Design review of a minibinder for a Kyanoviridae pentapeptide repeat protein

The starting design was a 93-residue minibinder that lay against loops near the C-terminal end of its target, a pentapeptide repeat family protein from unclassified Kyanoviridae. The target sequence may represent a single domain of that protein.

Target: MKRKINGKKYYIEPNTNLRDVDLQGANLEDAILQNADLRRSNLRNVNFRRANLRGAILRGVNFYCADLRRADLRNADLRGADLRNASLQDANFEGANLRGAFWDYANVVGTILHVESY

Starting design: MKKRVLNIAHLKDGKVVMMLIFEKKGDKYLLVDIGSLLFKEFLEENPEIKEALKGEISLEEIKKYYEEFAKFLKEKKGIEVKLSFPPKEYEED

Here is the predicted structure of the unmutated complex.
């Protein structure tokens, strides 16, 4: 699906190349982006609620303050991603590569990263 | 496949303040990833702990440093955390 974001047209679809793009603040709720390549993109404050990001390449992505609630991130490559202050409630990270990512103040309730306290 | 151990601390609302990944080596642990800038700040203020974490450490040492980090958060950031222990094991491809 073609979308106009910040005055530019992008293909928001599986397997798309979105490397090094600026999509800050975009509303991509329910986007279908399996195996999309988003490496090093600026996705600050993006709305990815319920987005399908299975197998997406997200290395070095800026997800600062992004909304990823209920997003499907299974098998995504998140190495070096900035997830600080992201909303990740109920997101699915099964099989994701998390090495080098930063999580300060990310809300991980309902994910495999959430550890129940006593 | 390498056996990994994830050690996370949260605020009451589920927000992460610490994320550490260790490689388990028998009864010892080697720190292989720090996913928390707050924890990196703590290490800069505690160089003896930073140096100790370059080597293999025991589970008791992990707990000690986790408690020191909780103290750092309270004293320097005004943050109260609940400590979760023991760390969660998982396998990494």
């Amino acid at each position: 699906m073609k979308r106009k974001i910040n005055g530019k047209k992008y293909y928001i679809e599986p397997n798309t190349n979105l490397r090094d793009v600026d999509l800050q603040g975009a509303n991509l709720e329910d986007a279908i982006l399996q195996n999309a390549d988003l490496r090093r993109s600026n996705l600050r404050n993006v709305n990815f609620r319920r987005a399908n990001l299975r197998g997406a390449i997200l290395r070095g992505v800026n997800f600062y303050c992004a909304d990823l609630r209920r997003a499907d991130l299974r098998n995504a490559d998140l190495r070096g991603a900035d997830l600080r202050n992201a909303s990740l409630q109920d997101a699915n990270f099964e099989g994701a590569n998390l090495r080098g990512a930063f999580w300060d103040y990310a809300n991980v309730v309902g994910t495999i990263l959430h550890v129940e306290s006593y | 496949m390498k056996k990994r151990v994830l050690n996370i601390a949260h605020l009451k609302d589920g927000k992460v303040v610490m994320m550490l990944i260790f490689e388990k080596k028998g009864d010892k642990y080697l720190l292989v990833d720090i996913g928390s800038l707050l924890f990196k700040e703590f290490l800069e203020e505690n160089p003896e702990i930073k140096e100790a974490l370059k080597g293999e450490i025991s589970l008791e040492e992990i707990k000690k440093y986790y408690e020191e980090f909780a103290k750092f958060l309270k004293e320097k950031k005004g943050i109260e955390v609940k400590l979760s222990f023991p760390p969660k094991e998982y396998e990494e491809d």

All structures and binding effects described here were predicted by a model, and experiments might show something different.

The binder's second strand paired its backbone with target Y105, A106 and V108, while its first strand lay against target L113 to V115. The third strand and the following loop and helix ran along target R99 to Y105, and binder E92 formed a salt bridge with target R99. Each candidate was made from the best design at that point, called the parent, and compared with it.

The first candidate combined H10Y and G35H. Binder H10 had rested on target H114 and hydrogen-bonded to the V115 backbone, while binder G35 had shared a backbone hydrogen bond with target W103. The pair was computed to be unfavorable, and no reliable binding pose emerged. Glycine lets backbones approach closely, so histidine may have crowded that spot, though the larger ring at position 10 could also have interfered.

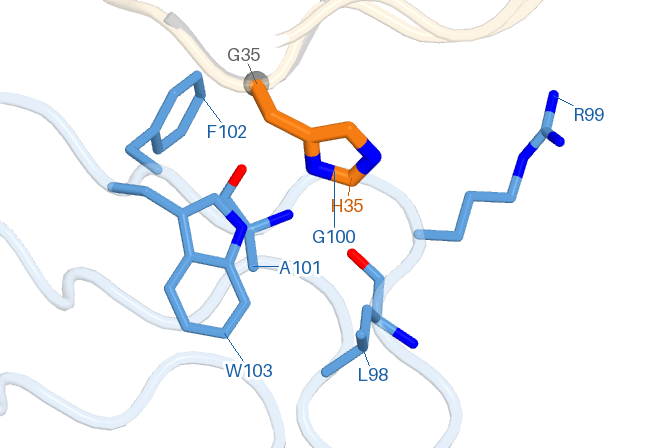
G35H beside target L98 to W103, with the old side chain in gray, the new one in orange and target residues in blue. Here and below, any dashes link polar atoms that lie close in one sampled model; the text counts only contacts that most of the models share.

Next came V16A and L38V. Binder V16 had nestled against target W103 and V108, and binder L38 had touched target Y105. This candidate was also computed to be unfavorable. Alanine kept the backbone bonds to target Y105 and A106 but lost both side-chain contacts, whereas V38 still met target D104 and Y105. Reduced hydrophobic packing at position 16 was a plausible cause, along with contacts lost elsewhere, such as binder L11 on target Y105.

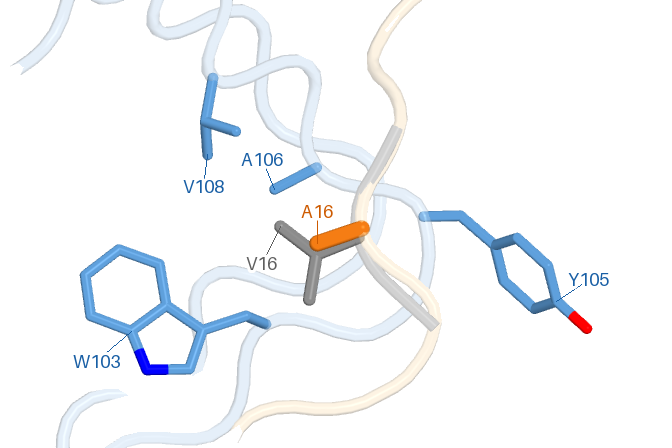
V16A among target W103, Y105, A106 and V108.

D33A was paired with S36W. Binder D33 had lain against target R99 and hydrogen-bonded to the G100 backbone, while binder S36 had only grazed target F102 and D104. The computed effect was strongly unfavorable, leaving the binder without a dependable placement. Alanine cannot make a side-chain hydrogen bond, and tryptophan may have been too large for the loop, so either could have been responsible.

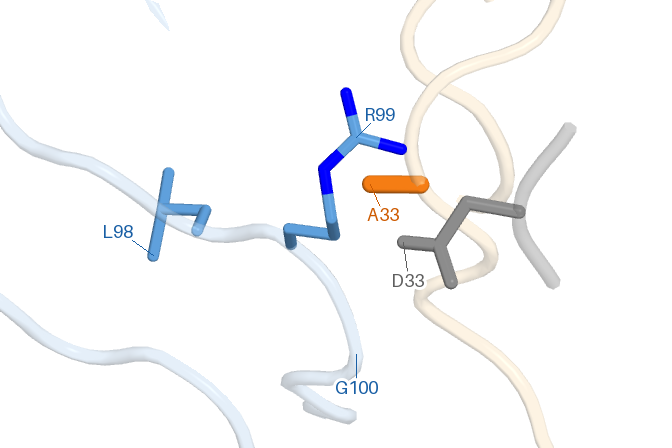
D33A next to target L98, R99 and G100.

Another candidate carried V17G, L37I and S84N. In the parent, V17 had touched target Y105, L37 had leaned on target R84 and F102, and S84 had met target V115. Together these replacements were computed to be strongly unfavorable, and the pose was uncertain. Glycine may have loosened the second strand, and the branching of isoleucine close to the backbone may have suited the helix poorly.

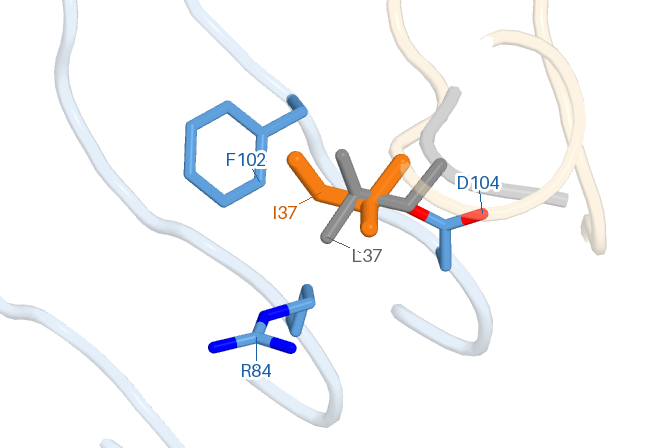
L37I with target R84, F102 and D104.

V17I was then tried with D33A, altering the valine on target Y105 and the aspartate beside target R99 and G100. The result was computed to be strongly unfavorable, again with no trustworthy pose. Since valine to isoleucine is a modest change and D33A had now fared similarly with different partners, suspicion fell on the missing polar group at position 33, although D33A was never tested alone.

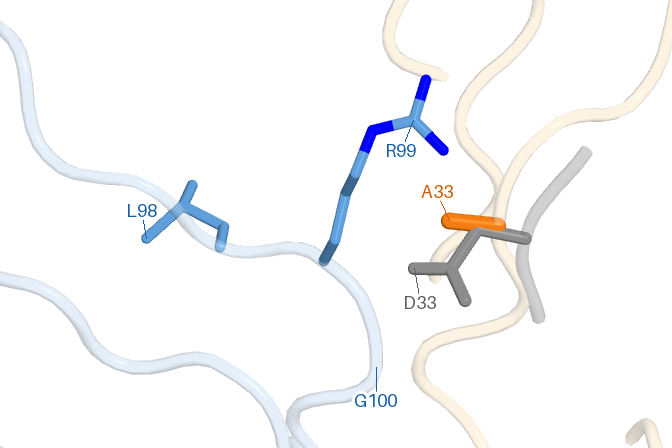
D33A, from the candidate with V17I, near target L98, R99 and G100.

R4D and H10W both lay in the first strand. Binder R4 had sat near the similarly charged target R99, and binder H10 had engaged target H114 and V115. This combination was computed to be highly unfavorable and could not be placed with confidence. Reversing the charge might have been expected to relieve repulsion, but any such benefit was hidden, perhaps by the bulk of tryptophan at position 10.

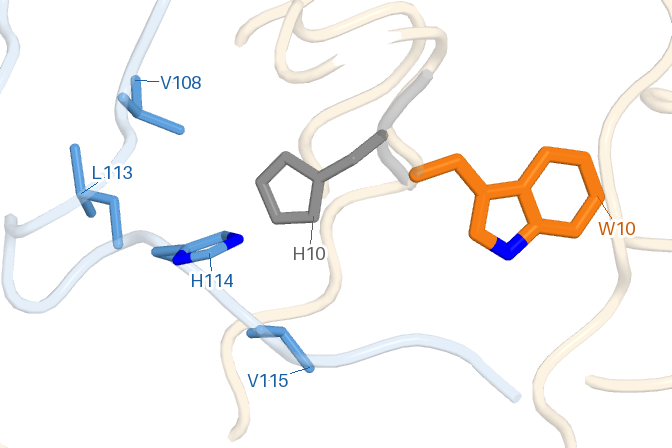
H10W beside target V108, L113, H114 and V115.

L37R and K88P replaced the leucine resting on target R84 and F102 and the lysine that hydrogen-bonded to the backbone of target I112. The change was computed to be unfavorable. Binder R37 lost the contact with target F102 and brought its positive charge close to target R84. P88 touched target V115 but gave up the lysine's bond, and binder H10 lost its bond to target V115. Both repulsion and lost hydrogen bonding probably contributed.

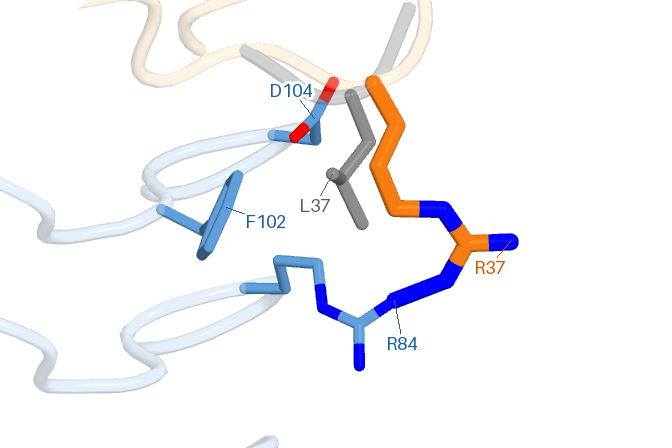
L37R with target R84, F102 and D104.

D33S and D93N replaced two binder aspartates, the first lying against target R99 and G100 and the second, at the chain's end, lacking any steady partner. They were computed to be strongly favorable, and this candidate became the parent. Serine preserved the contacts at position 33, while N93 hydrogen-bonded to target N75 and paired its backbone with target G95. Binder I21, V32 and L37 gained contacts with target L98, R99 and D104, respectively, although the salt bridge from binder E92 disappeared. An anchored tail and a closer fit around the small serine were both plausible reasons, and their shares could not be separated.

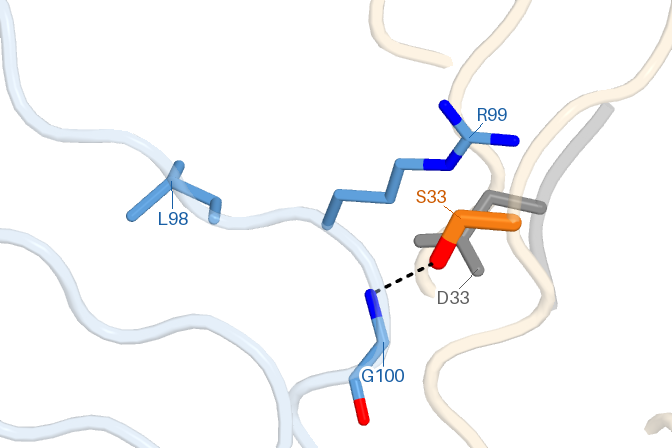
D33S next to target L98, R99 and G100.

V5Y and I8F put aromatic rings on the first strand, where V5 had made no lasting target contact and I8 had touched target L113. The pair was computed to be favorable, and both replacements were carried forward. F8 reached target V115 as well as L113, while Y5 still had no steady partner on the target. Broader hydrophobic coverage by phenylalanine was the simplest explanation, though an effect of tyrosine on the binder's own fold remained possible.

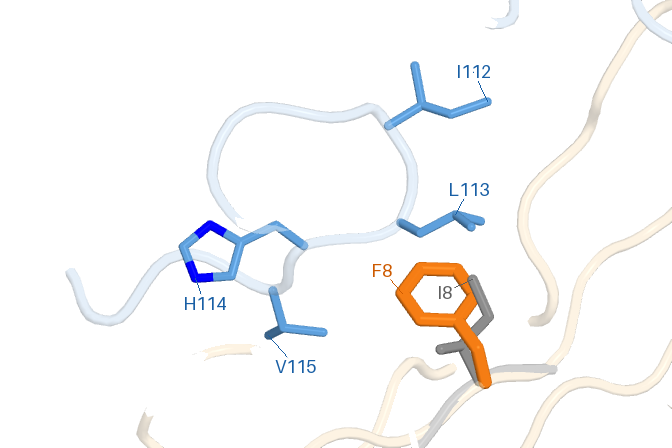
I8F alongside target I112, L113, H114 and V115.

G35T, L37E and Y90F were made together. Binder G35 had paired with target W103, and binder L37 had contacted target R84, F102 and D104. In this parent, Y90 had lain on target A96, L98 and I112 and hydrogen-bonded to the backbones of target F93 and A96. The candidate was computed to be strongly unfavorable, with no well-defined pose. Each replacement had a possible cost: threonine added bulk at a close backbone approach, glutamate brought negative charge near target D104, and phenylalanine lacked the tyrosine hydroxyl.

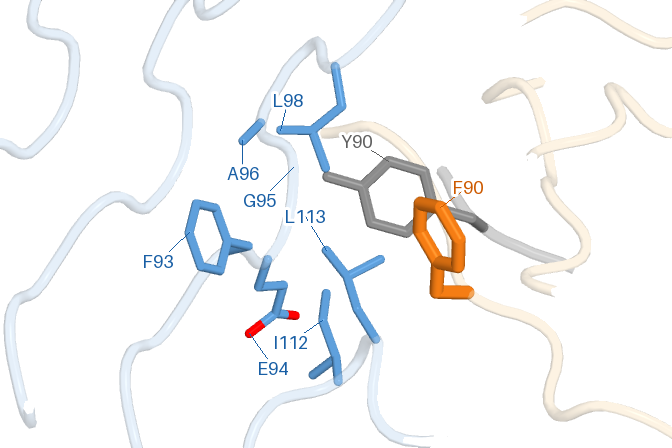
Y90F with target F93 to A96, L98, I112 and L113.

V16S and K88I changed the valine against target W103 and V108 and the lysine bonded to the backbone of target I112. Their computed effect was unfavorable. Serine kept the valine's neighbors and backbone bonds, while isoleucine lost the lysine's bond and only brushed target I112. That loss, or a polar hydroxyl in hydrophobic surroundings, may have outweighed a new contact between binder F8 and target H114.

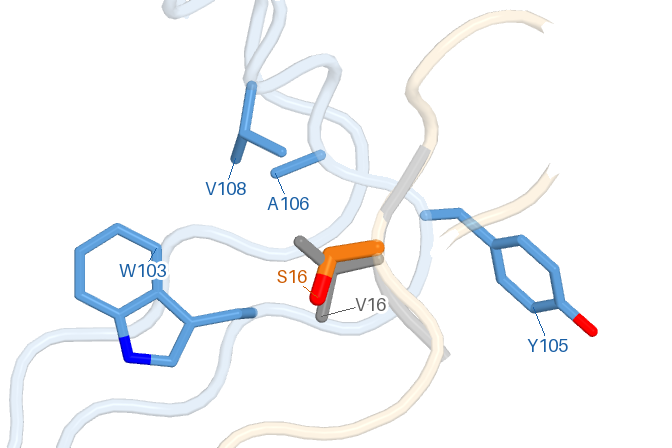
V16S among target W103, Y105, A106 and V108.

L6I and S84A affected residues that had only skimmed the target in this parent, L6 at target L98 and L113 and S84 at target V115. The candidate was computed to be unfavorable. I6 remained marginal, A84 settled against target V115, and binder M19 exchanged target L113 for L98. These contacts did not clearly explain the result.

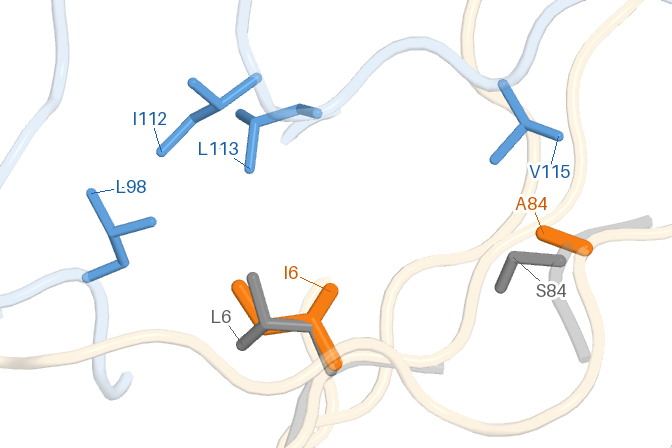
L6I and S84A near target L98, I112, L113 and V115.

K15E came with G35K. Binder K15 had stretched along target Y105, A106 and N107, and binder G35 had bonded to the backbone of target W103. Computed to be strongly unfavorable, this candidate gave no reliable arrangement of the two chains. Histidine, threonine and lysine at position 35 had now all accompanied an uncertain pose, suggesting little room for a side chain, though the charge reversal at position 15 could have added to the cost.

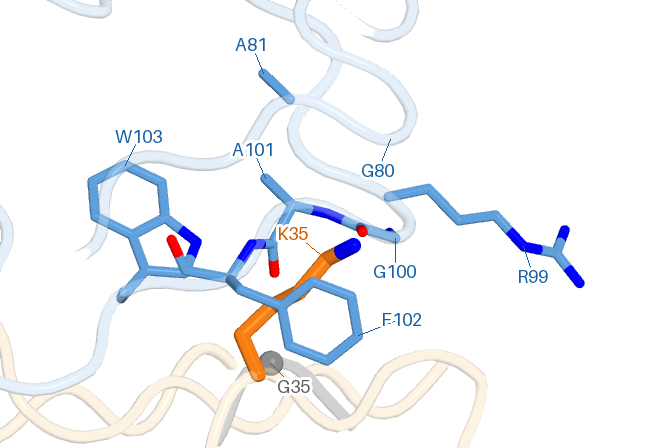
G35K, laid onto the parent's pose, with target G80, A81 and R99 to W103.

Y90E and E91L changed neighbors in the fourth strand. The tyrosine had bonded to the backbones of target F93 and A96 while covering target A96, L98 and I112, and the glutamate had scarcely reached target G95. The outcome was computed to be strongly unfavorable. E90 made only glancing contact with target I112, L113 and V115, L91 had no steady partner, and binder E92 lost its hydrogen bond to target N97. The strand appeared to have shifted, probably for lack of the tyrosine's ring and hydroxyl.

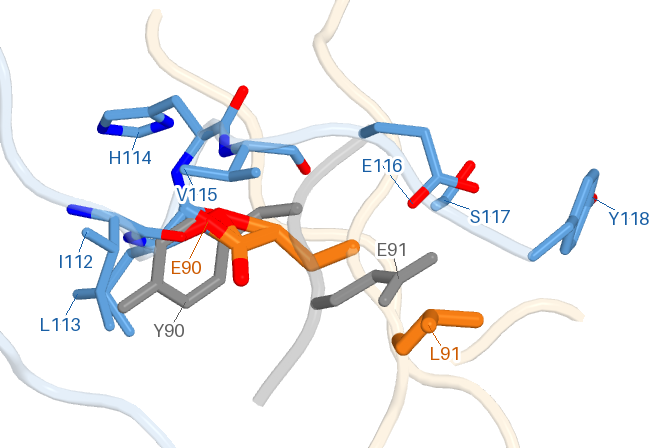
Y90E and E91L near target I112 to Y118, with the parent binder laid onto the new pose.

S33N and L38F replaced the serine beside target R99 and G100 and the leucine on target Y105. These were computed to be highly unfavorable. Asparagine retained the serine's contacts, and F38 still touched target Y105 but lost the backbone hydrogen bond to target D104. Binder M19 and Y90 also lost packing on target L113 and A96, respectively. One or both larger side chains may have nudged the binder out of its close fit.

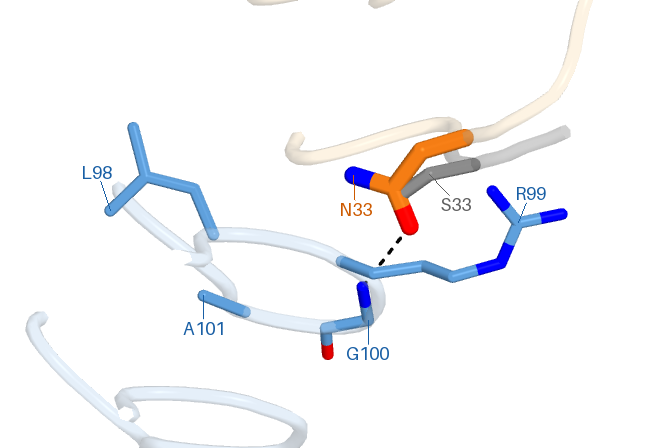
S33N next to target L98, R99, G100 and A101.

In the candidate with K15I and E92D, the original lysine had lain along target Y105 to N107, and the glutamate had hydrogen-bonded to target N97. The pair was computed to be unfavorable. Isoleucine no longer touched target A106, and aspartate stayed against target N97 without the hydrogen bond. Both replacements shortened the side chain, so insufficient reach was a reasonable explanation.

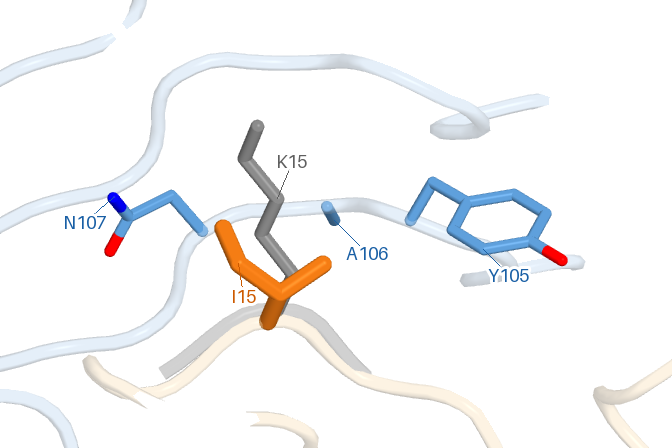
K15I alongside target Y105, A106 and N107.

H10L was combined with I21Y. Binder H10 had contacted target H114 and V115 and bonded to the latter's backbone, while binder I21 had rested on target L98. A strongly unfavorable effect was computed, and the binding pose was unresolved. Leucine offered no side-chain hydrogen bond, and tyrosine may have overfilled the space beside target L98.

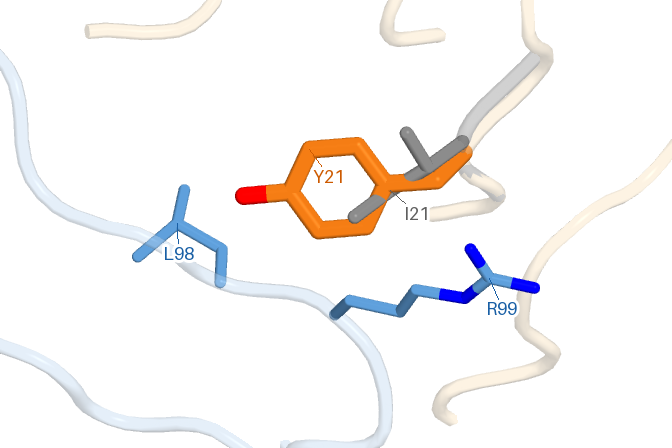
I21Y, laid onto the parent's pose, with target L98 and R99.

H10N, I79L and S84R altered the histidine on target H114 and V115 and two loop residues that had made faint contact with target Y105 and V115, respectively. The set was computed to be favorable and was carried into a new parent. N10 kept the histidine's packing and hydrogen-bonded to the backbones of both target L113 and V115, while binder L79 and R84 remained peripheral. The compact amide, well suited to exposed backbone, was the likeliest source of the gain, although it was not tested alone.

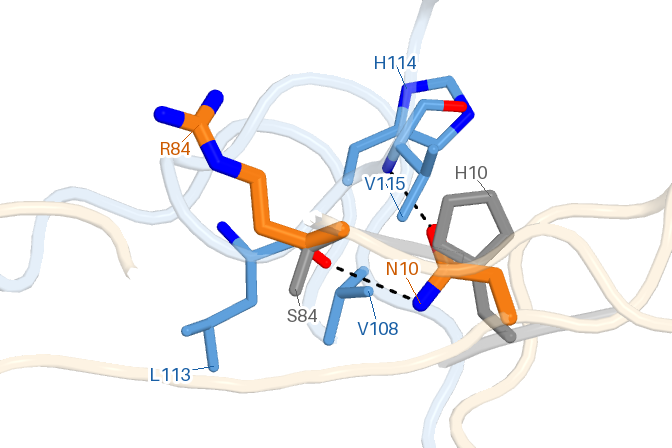
H10N and S84R near target V108, L113, H114 and V115.

N10Q and E91K replaced the asparagine bonded to target L113 and V115 and the glutamate that grazed target G95. This candidate was computed to be strongly unfavorable. Glutamine hydrogen-bonded to target H114 and lost both backbone bonds, while K91 stayed marginal. The extra methylene probably carried the amide past its backbone partners, though the charge reversal could not be ruled out.

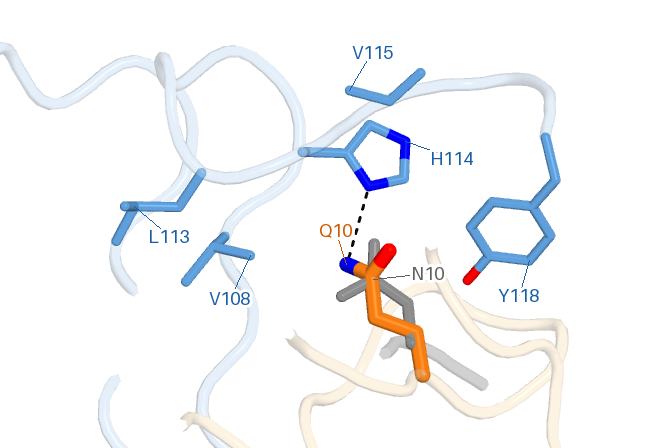
N10Q with target V108, L113, H114, V115 and Y118.

The best design overall carried V5Y, I8F, H10N, D33S, I79L, S84R and D93N. Its binding was computed to be much more favorable than that of the starting design, and its interface was predicted with confidence.

Final design: MKKRYLNFANLKDGKVVMMLIFEKKGDKYLLVSIGSLLFKEFLEENPEIKEALKGEISLEEIKKYYEEFAKFLKEKKGLEVKLRFPPKEYEEN

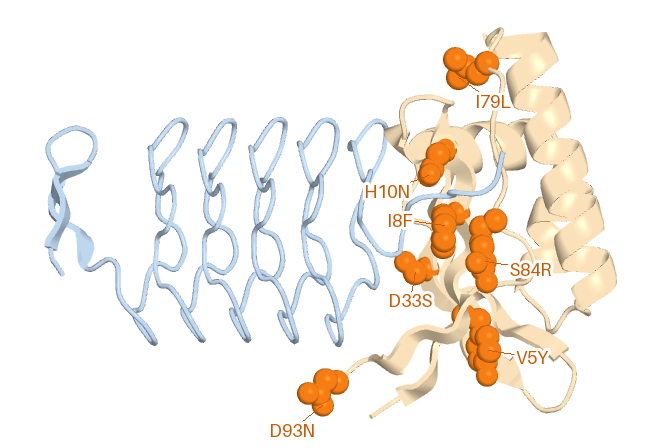
The whole final complex, with the target in pale blue, the binder in pale orange and side chains that differ from the start as orange spheres.

The predictions favored a binder that satisfied the exposed backbone of the target's loops. Binder G14, V16 and G35 did so through their own backbones, with target V108, Y105 and A106, and W103, respectively. Polar side chains of the appropriate length extended that pattern: asparagine at position 10 for target L113 and V115, serine at 33 for target G100, and tyrosine at 90 for target F93 and A96. At the tail, glutamate at 92 reached target N97, and asparagine at 93 engaged target N75 and G95. The favored hydrophobic contacts were phenylalanine at 8 on target L113 and V115, valine at 16 on target W103 and V108, isoleucine at 21 on target L98, and leucines at 37 and 38 on target F102 and Y105.

The predictions disfavored adding a side chain at binder position 35, placing a charge at 37, shrinking the valine at 16, and removing the tyrosine at 90 or the lysines at 15 and 88. They also went against large aromatics, leucine or glutamine at 10, and alanine or asparagine at 33. Because every candidate carried more than one replacement, these preferences remained inferences, best supported where different candidates pointed the same way, as at positions 10, 33 and 35.